# A nanobody against VRR-DNA nuclease

The site on VRR-DNA nuclease posed a problem of mixed chemistry. Acidic and nonpolar side chains shared one helix, beside a strand and loops that offered both hydrocarbon surface and backbone hydrogen-bonding groups. A binder had to cover the nonpolar parts without leaving buried polar groups unpaired.

Target sequence: MKIPSWLPAYGDQKFRGPCPPEGAEQITFFNQLRAKYPDSYGVIAIHPRNEGKRTHQQTARQKAEGMTKGASDIIIPGSPAFCCELKRQDHTKSQWQEGQIDYLEYARKQGAFVCVAFGWEAAWEALQEWISITKN

Starting nanobody: DVQLVESGGGLVQPGGSLRLSCAASESISSDTSMAWYRQGPGEQRELVAVILRKGQIFYADSVKGRFTISRDNAKNMVYLLMSNLRPEDTAVYYCNRLKKGPWGQGTQVTVSS

In silico complex, binder last:
């Protein structure tokens, strides 16, 4: 997949081969986050639910209730906030979904730490950089 | 190990300006996160400014609007432009790869009226 020139990327962009699906990487990330930071980041981290097939009525209702198309896979409140889009380790097996790049760009303009990460370990590297600069 | 050497410190009056420089002993990737820290007398070392991958920049609240971090990858340099300096900015300033590698000797900044 093509990565916007302004967007920080974590992971090996040259890796090619079999790798877990994005959902498995996300499960592993949140499991590690809750295990390592059970009284802090593991409590406040959120995955906005944007997945799944919907009717036009279901989509309109969810949007009216505050769903944001393309919201990042991993959001952690903070100063700055952490917004990470999680993709497969082999990024050629992933695609940008509608609104994901725009969300990251708007979040960056509001001062968030933004990134794309290729696998849960890459997202973990981004998390450690964010922790080193965040106010607790 | 990349060695980092800080320079440009000195004695300055309140409201003055200084530019600190951080020279690397060898080429640093443009994707390496770089930071300035400072340590005042009897205080812990604190983060002042950071420049992350793709030029994402963050500042400590105490220096926002007065300090500017920048980098020149062709010269292997990181800078901290400090403006409108205050006595509380008095400290030894260090650059580092975001909590990685050994610390240099730093450069002393003293703001005195």
């Amino acid at each position: 997949m093509k990565i916007p020139s302004w967007l920080p990327a974590y992971g090996d962009q040259k890796f090619r081969g079999p790798c877990p699906p994005e959902g498995a990487e996300q499960i592993t990330f949140f499991n590690q986050l809750r295990a390592k930071y059970p009284d802090s980041y593991g409590v406040i981290a959120i995955h906005p639910r944007n997945e799944g097939k919907r009717t036009h009525q279901q989509t309109a209702r969810q949007k009216a209730e505050g769903m944001t198309k393309g919201a990042s896979d991993i959001i952690i409140p903070g100063s700055p906030a952490f917004c990470c889009e999680l993709k497969r380790q082999d990024h050629t097996k992933s695609q940008w979904q509608e609104g994901q790049i725009d969300y990251l760009e708007y979040a960056r303009k509001q001062g968030a730490f933004v990134c794309v990460a290729f696998g849960w370990e890459a997202a973990w590297e981004a998390l450690q950089e964010w922790i080193s600069i965040t106010k607790n | 190990d990349v060695q980092l050497v800080e320079s440009g410190g000195g004695l300055v009056q309140p409201g003055g300006s200084l530019r600190l420089s951080c020279a690397a002993s060898e080429s640093i990737s443009s994707d390496t996160s770089m930071a300035w820290y400072r340590q005042g007398p009897g205080e812990q070392r604190e983060l002042v400014a950071v420049i992350l991958r793709k030029g994402q920049i963050f500042y400590a609240d105490s220096v926002k609007g007065r300090f500017t971090i920048s980098r020149d990858n062709a010269k292997n340099m990181v800078y901290l432009l400090m403006s409108n300096l205050r006595p509380e900015d008095t400290a030894v300033y260090y650059c580092n790869r975001l909590k990685k590698g050994p610390w240099g000797q730093g450069t002393q900044v003293t703001v005195s009226s």

Residues are numbered sequentially along each chain, without an antibody scheme. Every structure, and every gain, loss or neutral effect, was a computational estimate rather than a measurement.

The nanobody's CDR2 loop spanned the target's P8–Y10 loop, the strand bearing F113, and the helix bearing E125, E129 and I133. CDR1 and CDR3 also met that helix. All replacements were in the binder, and each mutant was compared with the working design, the best so far.

## The acidic helix and the neighboring strand

The binder with S33R+V50I+R53K+L98F was predicted to bind comparably to the starting design. Binder R53 had formed salt bridges with target E125 and E129, which K53 lacked, while R33 turned serine's hydrogen bond with E129 into a salt bridge. I50 kept valine's contact with target I133, and F98 moved from E129 to I133. Gains and losses may have cancelled, and the starting design was retained.

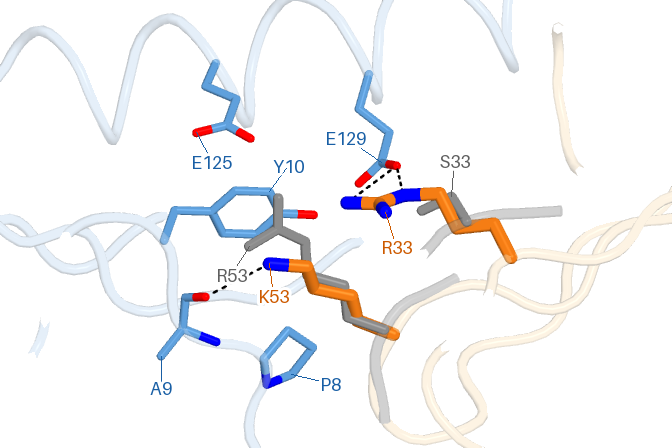
R53K and S33R near target Y10, E125 and E129, with old side chains gray, new ones orange and target residues blue. Here and below, any dashes link polar atoms that lie close in one sampled model; the discussion ignores those that don't recur across predictions.

When Q56W was made, predicted binding was worse. This CDR2 glutamine had hydrogen-bonded to the backbone of target V114. Tryptophan lay against P8, R108 and V114 but lost that bond, and binder F58 lost contact with A112 and F113. The bulky ring apparently disturbed its neighbors.

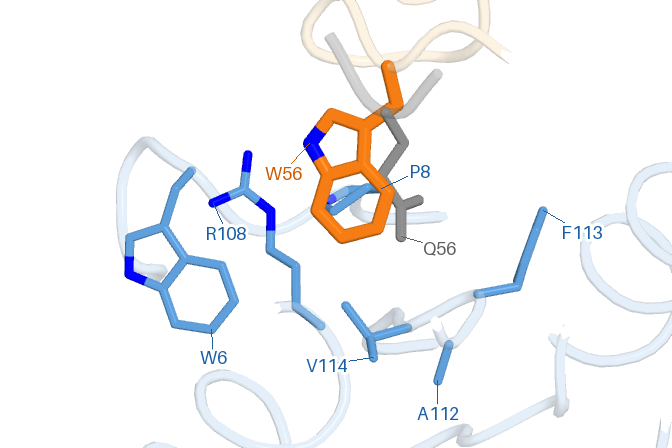
Q56W beside target P8, R108 and V114.

The F58V mutant's computed affinity sank below that of the working design. The phenylalanine, at the end of CDR2, had covered target P80, A112, F113 and I133, whereas valine only grazed I133. Binder Q56 also lost its hydrogen bond. Valine was probably too short for this nonpolar patch.

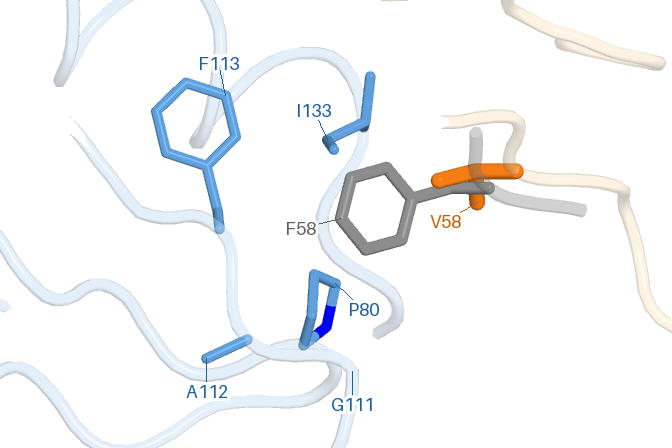
F58V among target P80, A112, F113 and I133.

With the binder carrying V50I+K54D+L98P+K99Y, expected affinity fell sharply, and no reliable complex emerged. Binder K54 had rested against target W6, L7 and P8. Aspartate would shorten that side chain and reverse its charge, while proline would constrain CDR3, but the effects could not be separated.

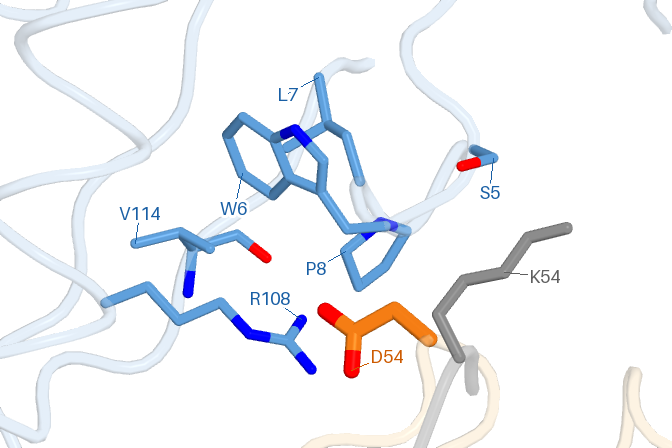
K54D near target W6, L7 and P8, laid onto the earlier pose.

The binder with F58Y+L98N was a weaker predicted binder. Y58 gained a hydrogen bond to the backbone of target G111 but left A112 and F113, and binder Q56 lost its bond to V114. In CDR3, N98 exchanged packing on E129 for a hydrogen bond to S132. The new bonds apparently did not repay the losses.

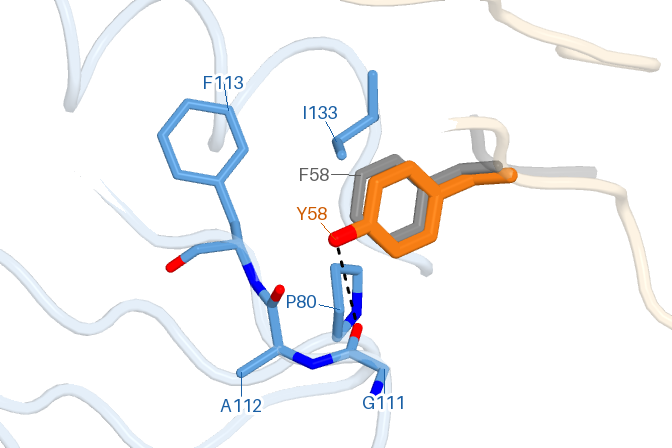
F58Y beside target P80, G111 and F113.

## CDR2 between the N-terminal loop and the helix

When K54S+Q56N was introduced, modelled binding was far worse, with no dependable placement on the target. Both original side chains had touched target P8, and Q56 had reached the V114 backbone. Asparagine kept the amide chemistry, so lost reach at either position was a plausible cause.

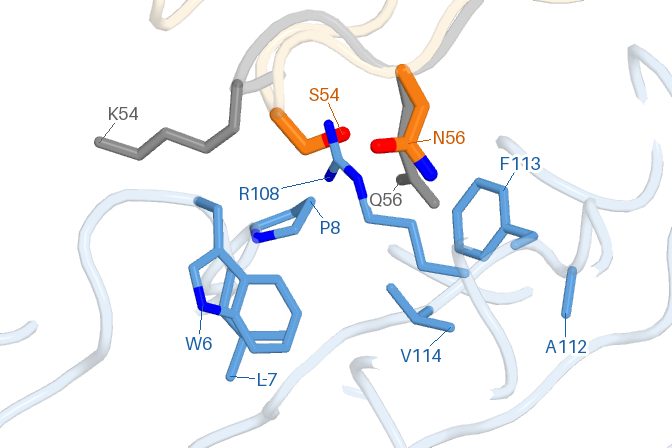
K54S and Q56N near target P8 and V114, laid onto the earlier pose.

The L52Y mutant's predicted affinity dropped far below that of the working design. Leucine had sat against target F113, and with tyrosine the binder's position became uncertain. This single replacement suggested little room for an aromatic ring between strand and helix.

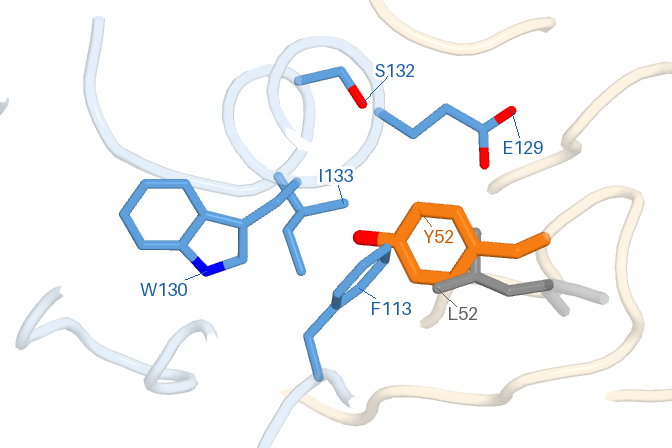
L52Y among target F113, E129 and I133.

With S33H+V50P+L52F+K54R in the binder, computed affinity fell steeply, and no convincing complex formed. The replacements altered contacts with target E129, I133, F113 and P8 at once. Another ring at position 52 was suspect, as was a proline that could disrupt the binder's strand at position 50.

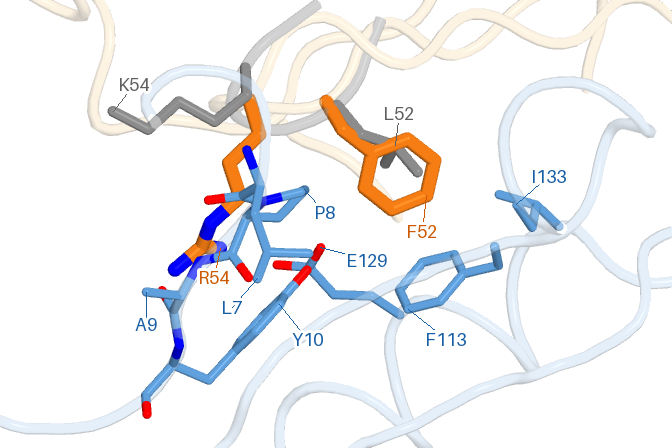
K54R and L52F near target P8 and F113, laid onto the earlier pose.

## Around E125, E129 and S132

The binder with S33Y+G55S was predicted to bind more weakly. Y33 preserved serine's hydrogen bond to target E129 and added packing, while S55, like glycine, only brushed R108. These contacts did not explain the decline.

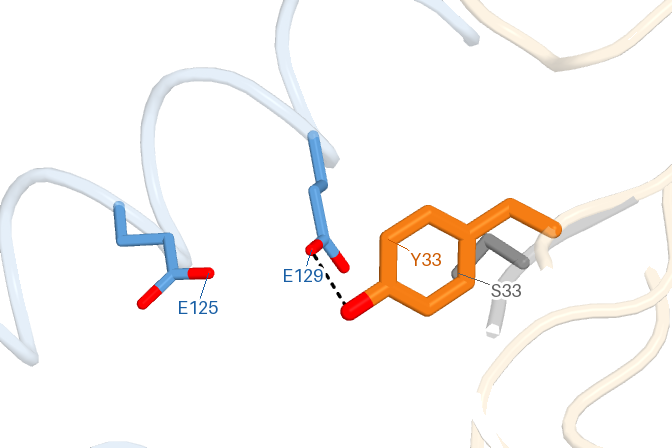
S33Y beside target E125 and E129.

When R53Q was made, predicted binding improved, and this mutant became the working design. Glutamine kept the hydrogen bond to the backbone of target A9 and packed against P8 instead of Y10, giving up the salt bridges to E125 and E129. Charged groups are costly to strip of water, so arginine's ion pairs may have been worth less than they appeared.

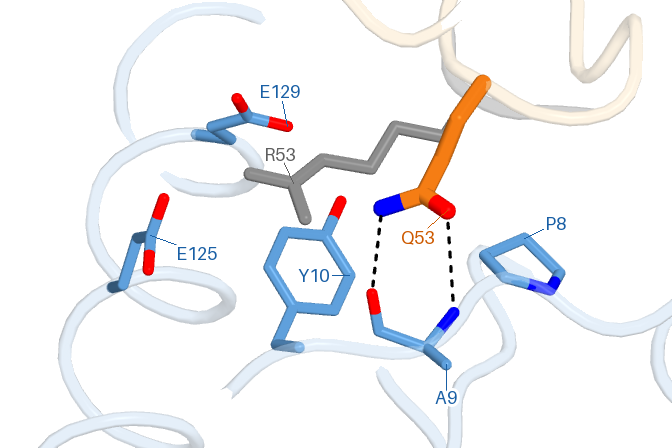
R53Q near target P8, A9, E125 and E129.

The L52T+K100R mutant's expected affinity slipped below that of the new working design. T52 touched target E129 instead of F113, and binder Q53 left P8 and A9 to hydrogen-bond with E125 and E129. Position 100 in CDR3 made no lasting contact before or after. Lost nonpolar packing may have outweighed the new bonds.

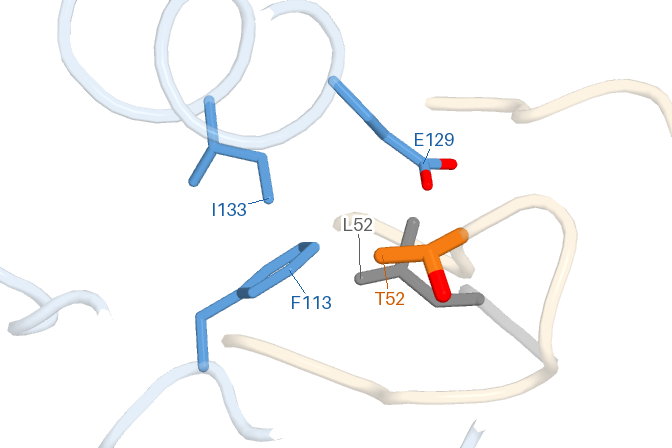
L52T among target F113, E129 and I133.

With the binder carrying L52T+G55D+L98T+K100R, predicted affinity rose, and all four replacements were carried forward. T52 and Q53 again turned toward the target's glutamates. T98 traded leucine's contact with E129 for a hydrogen bond to S132 and packing on S132 and I133, while D55 and R100 made no steady contact. Comparison with the preceding mutant credited G55D and L98T jointly, with threonine's fit to the helix the more visible explanation.

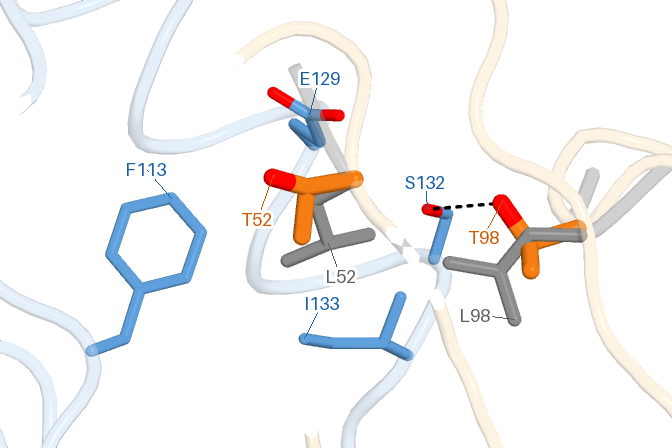
L98T and L52T near target E129, S132 and I133, with the old binder laid onto the new pose.

The binder with S33D+F58Y was a far weaker predicted binder and could not be placed reliably. Aspartate put a negative charge where serine had hydrogen-bonded to target E129, inviting repulsion. Tyrosine again brought a hydroxyl into the nonpolar patch, so either could have contributed.

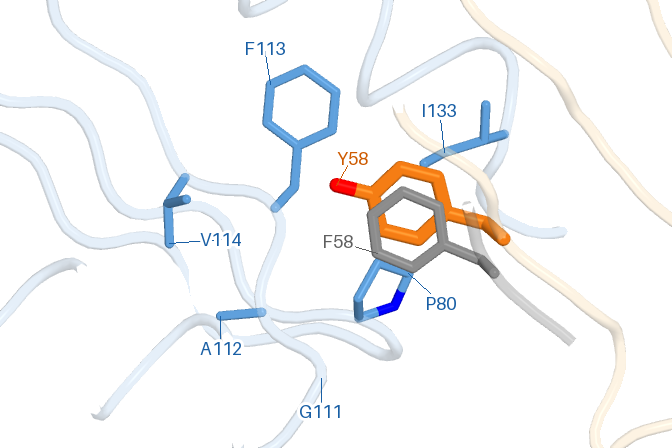
F58Y near target P80, F113 and I133.

When Q53Y+K54S was introduced, computed binding was much worse, and the complex was poorly defined. By then binder Q53 bonded to target E125 and E129, while K54 lay against P8 and Y10 and bonded to the A9 backbone. A rigid ring and a short serine probably could not reproduce that arrangement.

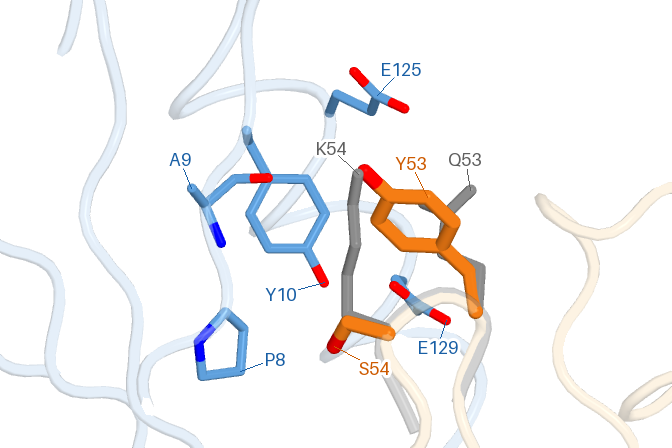
Q53Y and K54S near target P8, Y10, E125 and E129, laid onto the earlier pose.

## The I133 patch and its borders

The V50A+F58L mutant's predicted affinity climbed above that of the working design, which it replaced. A50 still touched target I133, while L58 kept only F113 from phenylalanine's patch. The binder shifted: framework Y37 hydrogen-bonded to the I133 backbone, and L47 and S33 packed against that residue, although S33 and T98 lost their hydrogen bonds. Together, the smaller side chains may have let the framework settle closer.

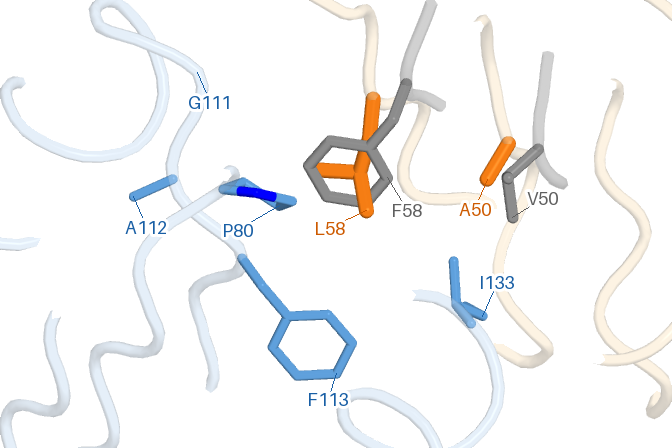
F58L and V50A around target F113 and I133.

With Q56G+K99T in the binder, expected affinity fell sharply, and no trustworthy pose remained. Glycine removed the side chain that had touched target P8 and F113 and bonded to V114. In CDR3, K99 had made a backbone hydrogen bond with S132 and lain along T134 and K135, a reach threonine probably lacked.

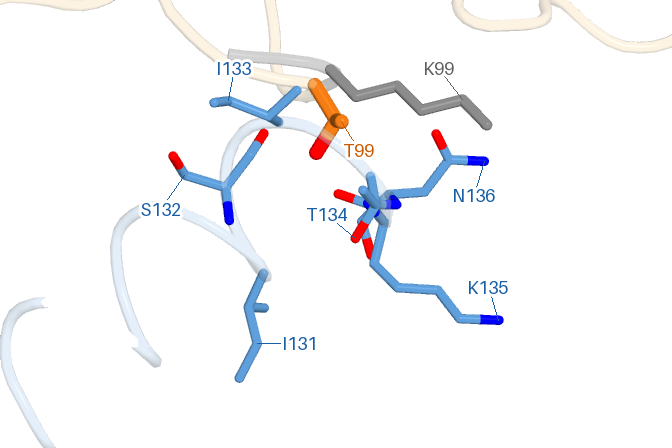
K99T near target S132, T134 and K135, laid onto the earlier pose.

The binder with K54R+L58I+R97Q+T98I was predicted to bind far more weakly. R54 kept lysine's contacts and added a salt bridge to target E125, I58 added P80, and I98 added I133. Q97 lost a marginal contact with S132, binder S33 exchanged its packing for a hydrogen bond to E129, and Q53 left Y10. These changes did not readily explain so large a decline.

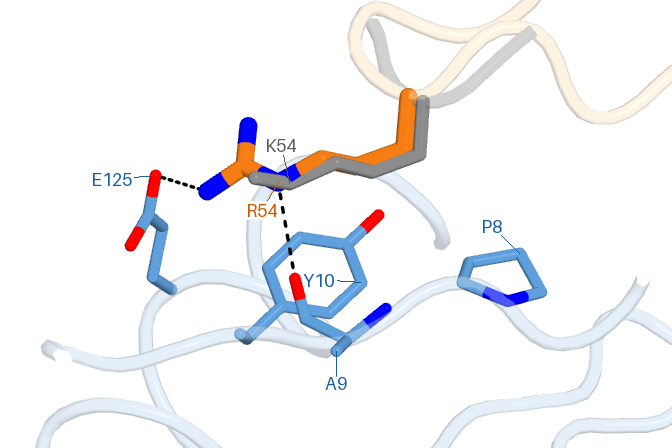
K54R beside target P8, A9, Y10 and E125.

## The assembled interface

The best design carried V50A+L52T+R53Q+G55D+F58L+L98T+K100R. It was predicted to bind far better than the starting nanobody, with a confidently modelled interface.

Final sequence: DVQLVESGGGLVQPGGSLRLSCAASESISSDTSMAWYRQGPGEQRELVAAITQKDQILYADSVKGRFTISRDNAKNMVYLLMSNLRPEDTAVYYCNRTKRGPWGQGTQVTVSS

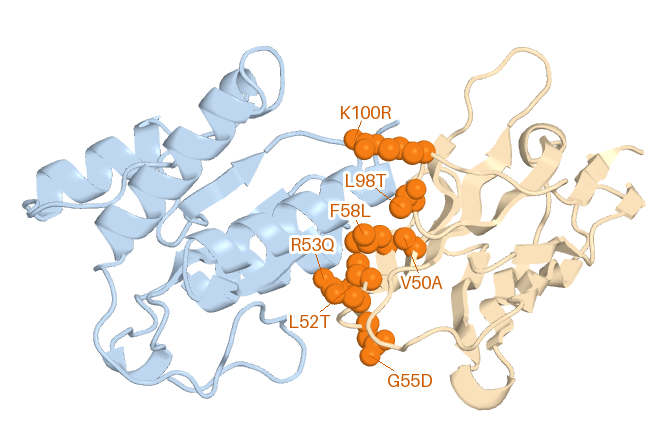
The final complex, with the target pale blue, the binder pale orange and side chains differing from the start as orange spheres.

The predictions favored a CDR2 that joined the target's loop, strand and helix. Binder position 53 did best with neutral glutamine, which ended up hydrogen-bonded to target E125 and E129. Long, polar K54 and Q56 covered target P8 and bonded to the backbones of A9 and V114. Every mutant that altered either fared worse, though only Q56W was tested alone.

Around target F113 and I133, the predictions favored modest side chains in combination: A50, T52 and L58, supported by framework Y37 and L47. Small S33 lay against the helix, and in CDR3, T98 and K99 held its end around S132.

They disfavored aromatic rings at binder positions 52 and 56, valine at 58 and, less certainly, tyrosine at 58 or aspartate facing target E129. Added salt bridges did not reliably improve predicted binding, which seemed to depend more on side chains whose size and polarity let the whole interface fit.